# Fitting a minibinder to a YokE-like PH domain

The surface covered by this binder was made mostly of loops, with a short stretch of strand and the edges of nearby helices. It belongs to a YokE-like PH domain-containing protein from a Chloroflexota bacterium, and the binder was a helical minibinder of 63 residues. All structures and binding outcomes here were computed, not measured in a laboratory.

Target sequence: MSNFTKKQLGKWELIYDELIFGIKLPLKESNSWFLGDKHGIIAIFNEDEILYVLGTENIGKTINNIIKGINVGDFRKMLAIVEFNLSGNNIESKILKGTLATKIDKKISTFSFSISQAPKQHLKRLSEAFNVVSDSTYGGPTVKSNISIDSLPS

Starting binder: MYSKEFMREQFKKMSLEELRFALKAAKIQKDQEPGKDIEERKDILEMLIEAGLPIEEIEEKFK

In the starting model, the binder's first helix gathered around target Trp33. Its second helix ran from target Ile23 and Leu25, past the strand spanning Phe113 to Ser116, to the loop bearing Lys38 and His39.

## 1. Positions 2, 21 and 29

With isoleucine in place of binder Tyr2, alanine in place of Phe21 and glutamate in place of Gln29, predicted engagement with the target faded sharply. No reliable docked arrangement emerged. Binder Phe21 had lain among target Ile23, Leu25, Phe34, Leu35, Phe113 and Ile115, a hydrophobic patch that a methyl group probably could not fill. The other swaps may also have contributed.

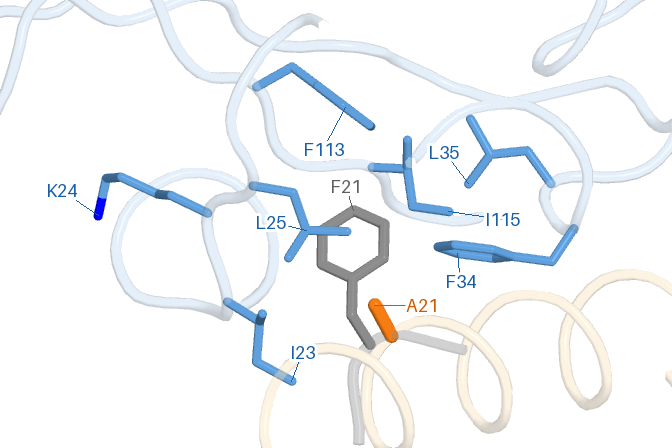
Alanine (orange, new) in place of binder Phe21 (gray, old), with target residues in blue, including Ile23, Leu25, Phe34 and Ile115. These views use one predicted model apiece and draw its polar contacts as dashes; the discussion ignores those that don't recur across predictions.

## 2. Positions 18, 21 and 31

The binder with proline in place of Glu18, tryptophan in place of Phe21 and glutamate in place of Asp31 was expected to bind far less avidly than the starting design. Its position on the target was uncertain. Binder Glu18 had rested against target Leu25; proline, lacking a backbone amide hydrogen, may have disturbed that helix, while tryptophan may have crowded the hydrophobic patch.

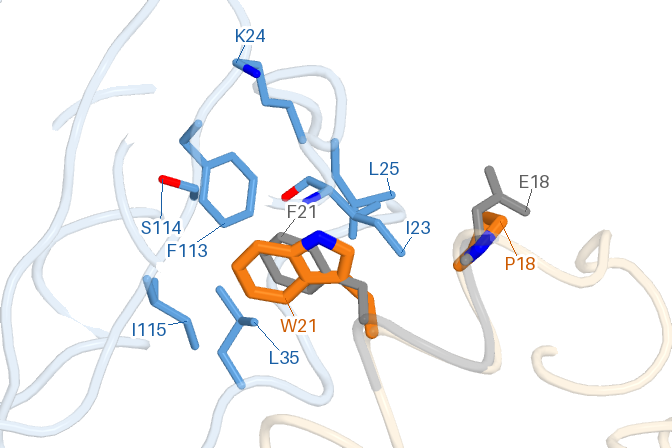
Tryptophan in place of binder Phe21 and proline in place of Glu18, near target Ile23, Leu25 and Ile115.

## 3. Positions 2, 17 and 33

The binder received histidine in place of Tyr2, aspartate in place of Glu17 and leucine in place of Glu33, and the computed outcome was essentially no change. The new residues kept their predecessors' partners, target Trp33, Ile23 and Lys38 respectively, which suggested some tolerance at these positions.

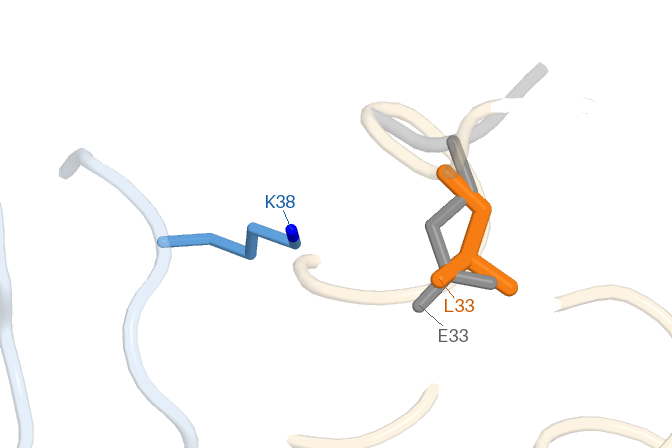
Leucine in place of binder Glu33, beside target Lys38.

## 4. Position 17

What tyrosine in place of binder Glu17 did to predicted binding was leave it much as it was. Tyrosine reached beyond target Ile23 to target Lys24 and Leu25, hydrogen-bonding to that lysine's backbone. Binder Arg20 meanwhile lost touch with target Ile23, perhaps offsetting the gain.

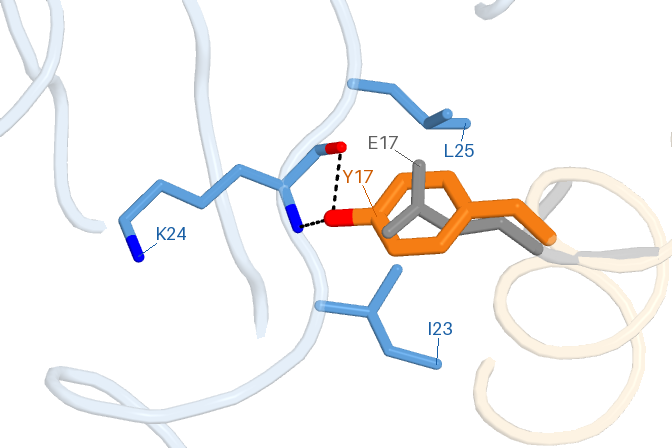
Tyrosine in place of binder Glu17, with target Ile23, Lys24 and Leu25.

## 5. Position 6

With tyrosine in place of binder Phe6, modelled engagement remained about steady. Either ring on the first helix lay against target Trp33, so the hydroxyl apparently added little. Contacts were both gained and lost along the second helix, and the starting design remained the best design so far.

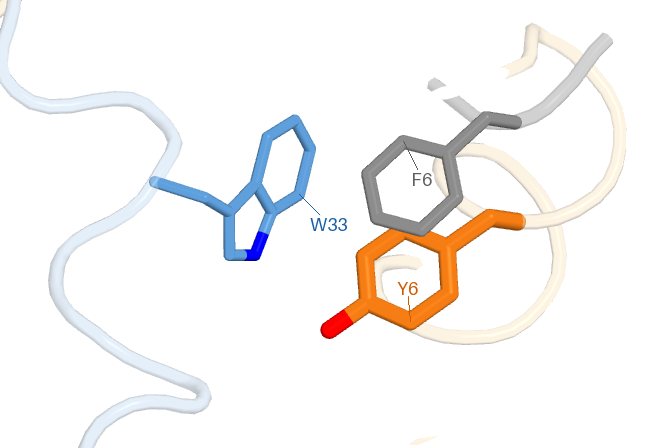
Tyrosine in place of binder Phe6, beside target Trp33.

## 6. Position 33

The binder with aspartate in place of Glu33 was predicted to bind more avidly than the starting design. In the loop after the second helix, glutamate had merely leaned on target Lys38, whereas aspartate formed a salt bridge with it. The shorter side chain presumably placed its carboxylate better. Binder Asp31 also gained a hydrogen bond to target Gln117, although binder Lys36 now sat near the like charge of target Lys38. This swap was carried forward.

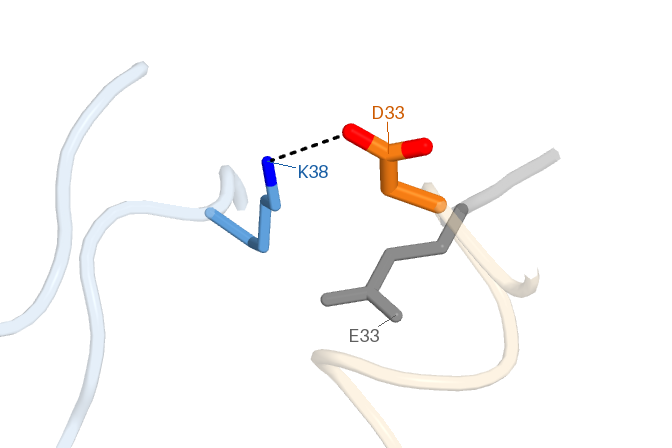
Aspartate in place of binder Glu33, beside target Lys38.

## 7. Positions 7, 21 and 32

This variant carried leucine in place of Met7, methionine in place of Phe21 and histidine in place of Gln32, and the predicted outcome was a steep decline. Leucine still met target Trp33, and methionine covered most of the hydrophobic patch, though perhaps less snugly than a rigid ring. Histidine held target His39 but lost the hydrogen bond to target Gln117, and binder Lys24 lost its salt bridge with target Glu18. No single swap could be blamed.

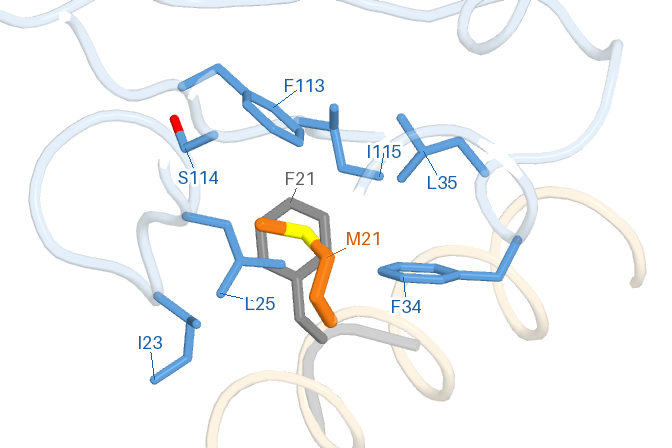
Methionine in place of binder Phe21, among target Ile23, Leu25, Phe34, Phe113 and Ile115.

## 8. Position 22

What phenylalanine in place of binder Ala22 did to computed binding was weaken it. Alanine had tucked against target Phe34; the ring instead met target Leu25 and Asn31, and the binder shifted. Despite some new contacts, binder Phe6, Gln10 and Phe11 all came away from target Trp33. The ring was probably too bulky for this spot on the second helix.

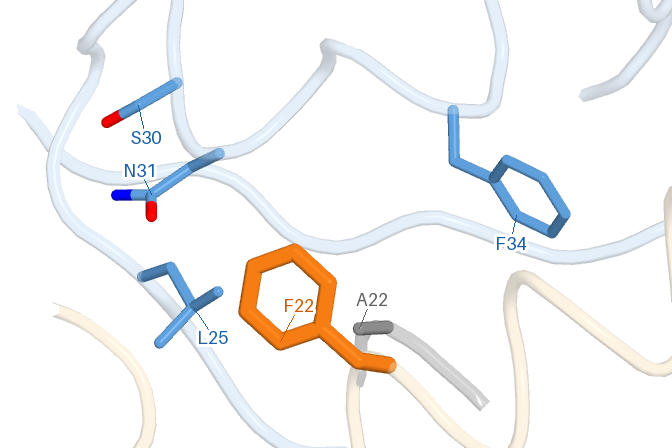
Phenylalanine in place of binder Ala22, with target Leu25, Ser30, Asn31 and Phe34.

## 9. Position 21

With lysine in place of binder Phe21, predicted engagement fell away steeply, and the binder could not be placed with any certainty. This lone swap isolated the importance of position 21. Trading an aromatic ring for a charge among hydrophobic target side chains probably sacrificed packing and added a desolvation cost.

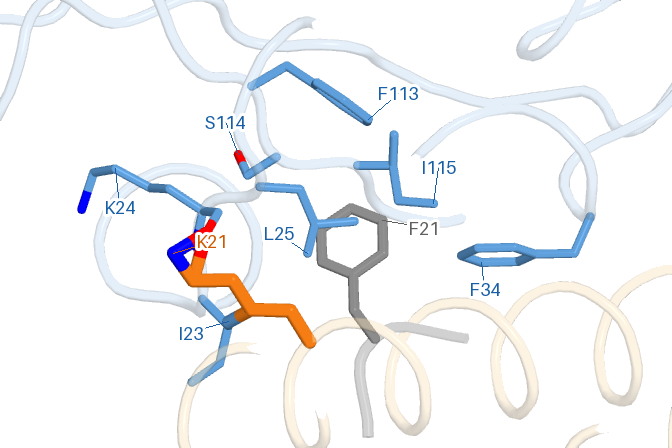
Lysine in place of binder Phe21, near target Ile23, Leu25, Phe34 and Phe113.

## 10. Position 11

The binder with tyrosine in place of Phe11 was expected to bind about as avidly as the best design so far. This first-helix ring still rested on target Trp33. Binder Lys24 lost its salt bridge with target Glu18, while binder Lys36 no longer crowded target Lys38, effects that may have cancelled. The swap was not kept.

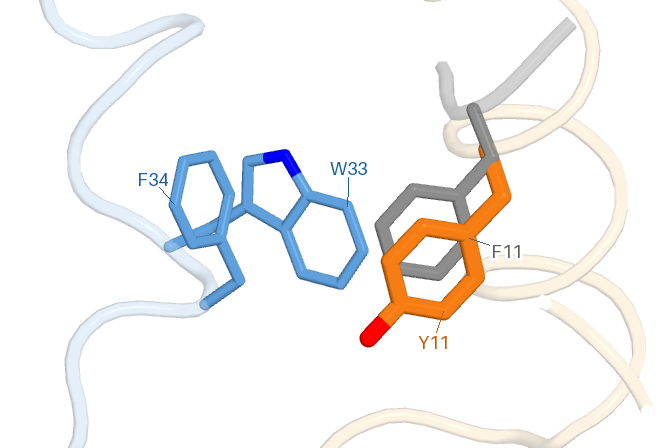
Tyrosine in place of binder Phe11, beside target Trp33 and Phe34.

## 11. Positions 10, 22 and 36

The binder took glutamate in place of Gln10, valine in place of Ala22 and glutamate in place of Lys36, and the modelled outcome was an improvement. Charge reversal at loop position 36 turned a likely repulsion from target Lys38 into a salt bridge. That was the most visible explanation, but binder Glu10 and Val22, still against target Trp33 and Phe34 respectively, may have helped. All three swaps were carried forward.

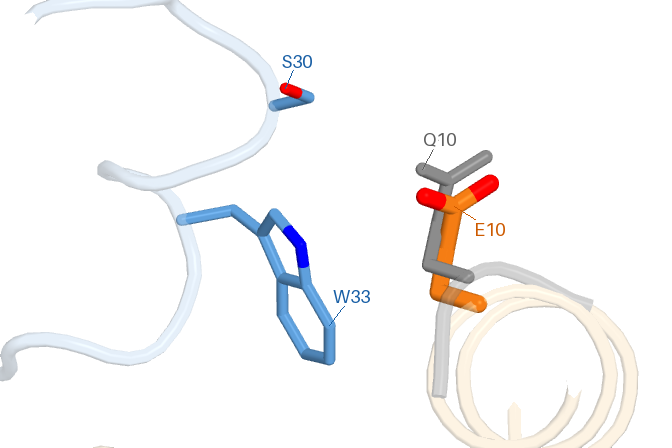
Glutamate in place of binder Gln10, with target Ser30 and Trp33.

## 12. Positions 38, 40 and 44

Together, valine in place of binder Ile38, tyrosine in place of Glu40 and methionine in place of Ile44 strengthened predicted binding. None of these third-helix positions had held a stable contact, and binder Tyr40 now only grazed target Trp33, as Met44 did target Trp33 and Phe34. Binder Asp33 even lost its salt bridge, and binder Glu36 neared the like charge of target Asp37. The contacts did not explain the gain, but this variant became the best design so far.

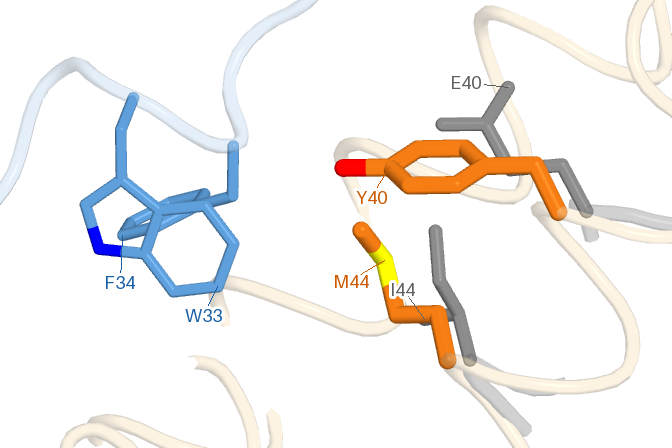
Methionine in place of binder Ile44 and tyrosine in place of Glu40, near target Trp33 and Phe34.

## 13. Positions 10, 28 and 29

With lysine in place of binder Glu10, glutamine in place of Ile28 and serine in place of Gln29, computed engagement faded greatly. Lysine stayed on target Trp33. Glutamine found the backbone of target His39 but gave up isoleucine's packing against target Ile59, Ile115 and Ser116, while serine no longer reached target Phe34 or Gly36. Thinner packing along the second helix was a plausible cause.

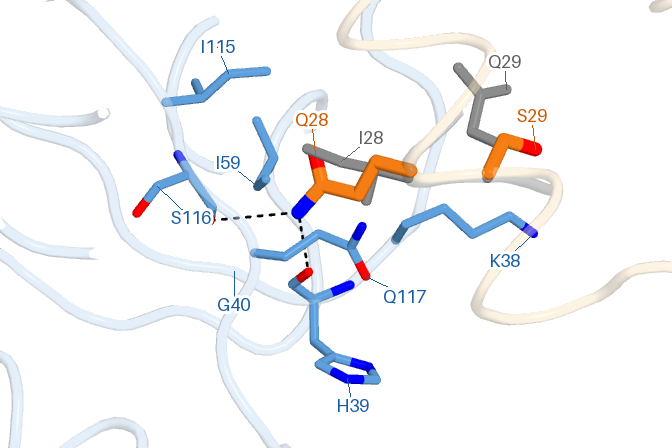
Glutamine in place of binder Ile28 and serine in place of Gln29, with target Lys38, His39, Ile59, Ile115 and Gln117.

## 14. Position 29

The binder with arginine in place of Gln29 was predicted to bind about as avidly as the best design so far, and was not kept. Arginine preserved the packing against target Gly36 and Lys38 but lost the hydrogen bond to the backbone of target Phe34. That bond therefore seemed dispensable, at least with a long side chain here.

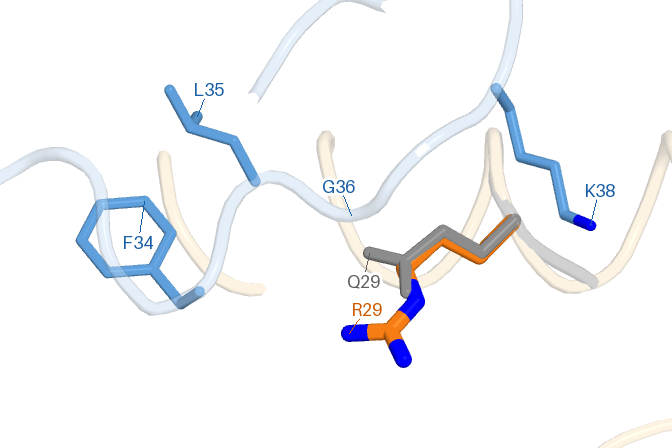
Arginine in place of binder Gln29, beside target Phe34, Gly36 and Lys38.

## 15. Positions 17, 22 and 44

This variant had valine in place of Glu17, alanine in place of Val22 and tyrosine in place of Met44, and the predicted outcome was a large decline. Binder Val17 scarcely reached target Ile23, Ala22 still met target Phe34, and binder Tyr44 only brushed that ring. Binder Asp31 and Gln32 lost their hydrogen bonds to target Gln117, yet other contacts appeared, including binder Asp33's salt bridge. These mixed changes gave no clear account of the drop.

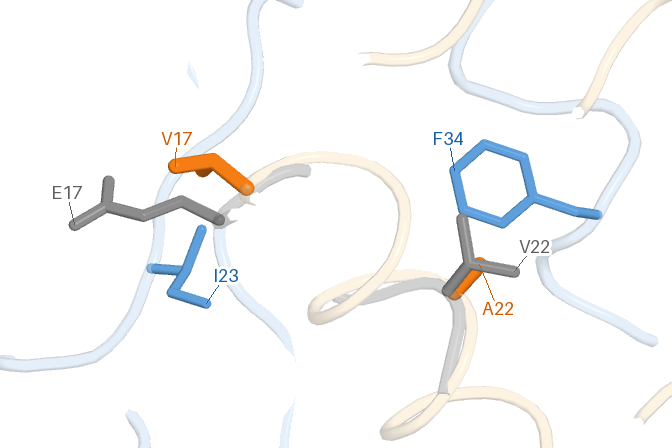
Alanine in place of binder Val22 and valine in place of Glu17, with target Ile23 and Phe34.

## 16. Position 17

Aspartate in place of binder Glu17 left modelled binding essentially as it was. The shorter acid still lay against target Ile23, suggesting that the extra methylene mattered little. The swap was not carried forward.

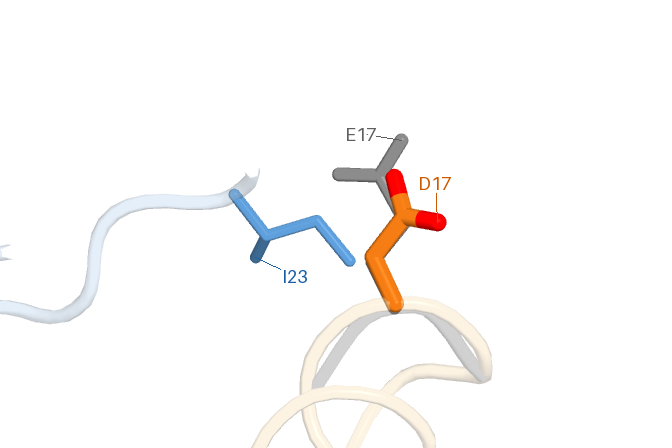
Aspartate in place of binder Glu17, beside target Ile23.

## 17. Positions 6, 17 and 29

With tyrosine in place of binder Phe6, valine in place of Glu17 and asparagine in place of Gln29, predicted engagement faded. The first two kept their partners, target Trp33 and Ile23. Asparagine bonded to the backbone of target Leu35 instead of Phe34 and left target Gly36. Binder Lys24 and Ile28 also lost packing against target Ile115 and Ile59 respectively, so the second helix may have been less well seated.

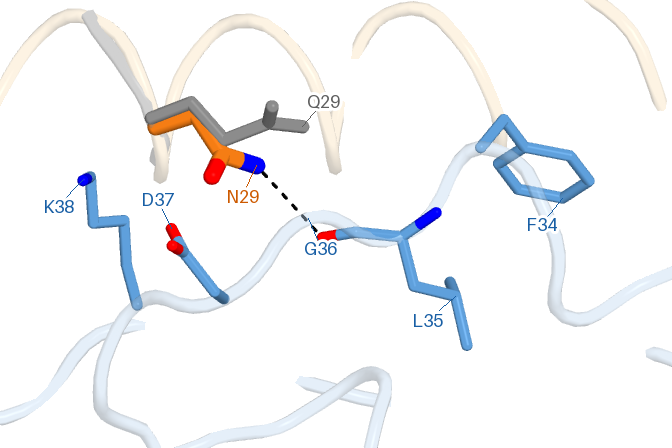
Asparagine in place of binder Gln29, along target Phe34 to Lys38.

## 18. Position 15

The binder with asparagine in place of Ser15 was expected to bind about as avidly as the best design so far. Neither residue made lasting contact with the target from this loop, which probably explained the indifference. Serine stayed.

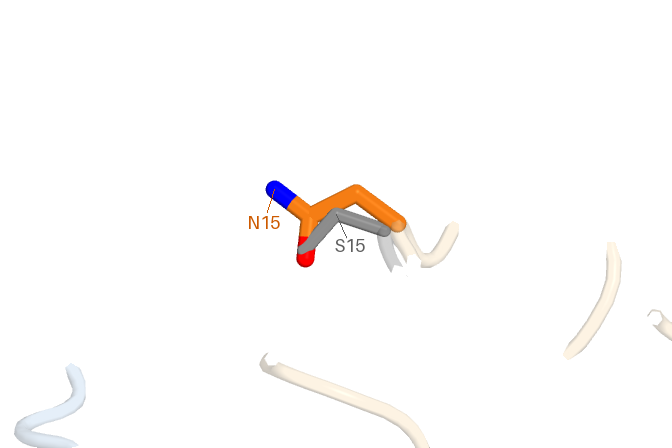
Asparagine in place of binder Ser15, with no target residue near enough to show.

## 19. Positions 10, 21 and 24

The binder received tyrosine in place of Glu10, asparagine in place of Phe21 and isoleucine in place of Lys24, and the computed outcome was a severe decline. No dependable model of the complex resulted. The central aromatic ring was gone, as was the lysine that had paired with target Glu18 and bonded to the backbone of target Ile115. Either loss could have mattered, as could the swap beside target Trp33.

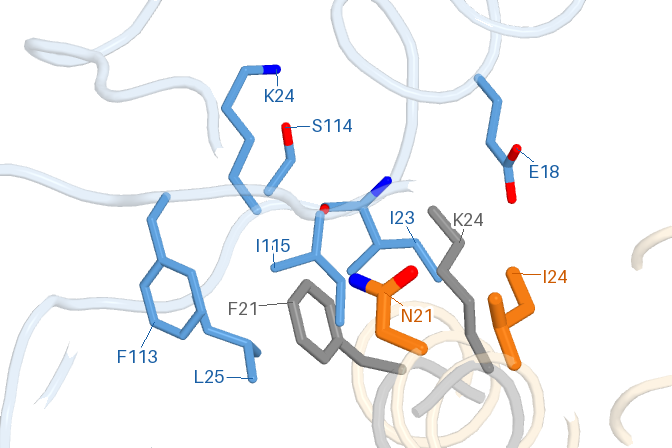
Asparagine in place of binder Phe21 and isoleucine in place of Lys24, overlaid on the earlier design's pose near target Glu18, Ile23 and Ile115.

## The final design and what the target wants

Variant 12 was the best overall, with a confidently modelled interface and far better predicted binding than the start. It had accumulated Glu10, Val22, Asp33, Glu36, Val38, Tyr40 and Met44.

Final binder: MYSKEFMREEFKKMSLEELRFVLKAAKIQKDQDPGEDVEYRKDMLEMLIEAGLPIEEIEEKFK

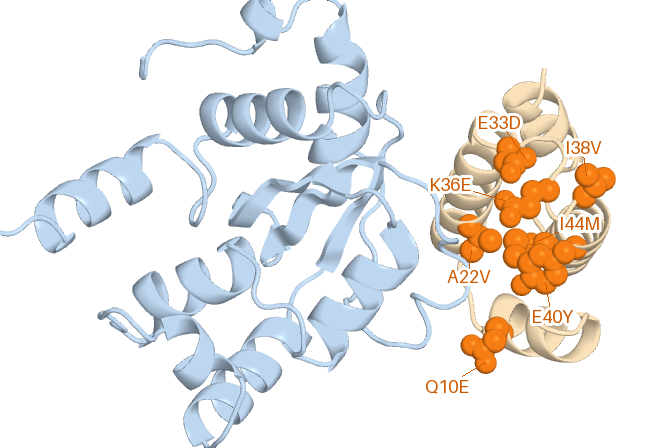
The final complex, with the target pale blue, the binder pale orange and side chains that differ from the start as orange spheres.

The predictions favored a second helix anchored by Phe21 in the target's hydrophobic patch. Every variant lacking that ring fared far worse, although only lysine was tried alone. Along the same helix, the favored designs kept Lys24 against target Glu18, hydrophobic Ile28 against target Ile59 and Ile115, and Gln32 hydrogen-bonded to target His39 and Gln117; these were only ever swapped in company. Binder position 22 suited a small residue such as valine, and position 29 one long enough to reach target Gly36.

Around that core, the models favored aromatic and other nonpolar side chains around target Trp33, and acidic residues at binder positions 33 and 36 near target Lys38. Binder position 15 accepted asparagine, and position 17 aspartate or tyrosine. The predictions argued against replacing binder Phe21 or putting a bulky ring at 22 and, more tentatively, against a polar residue at 28, a short one at 29 or a positive charge at 36.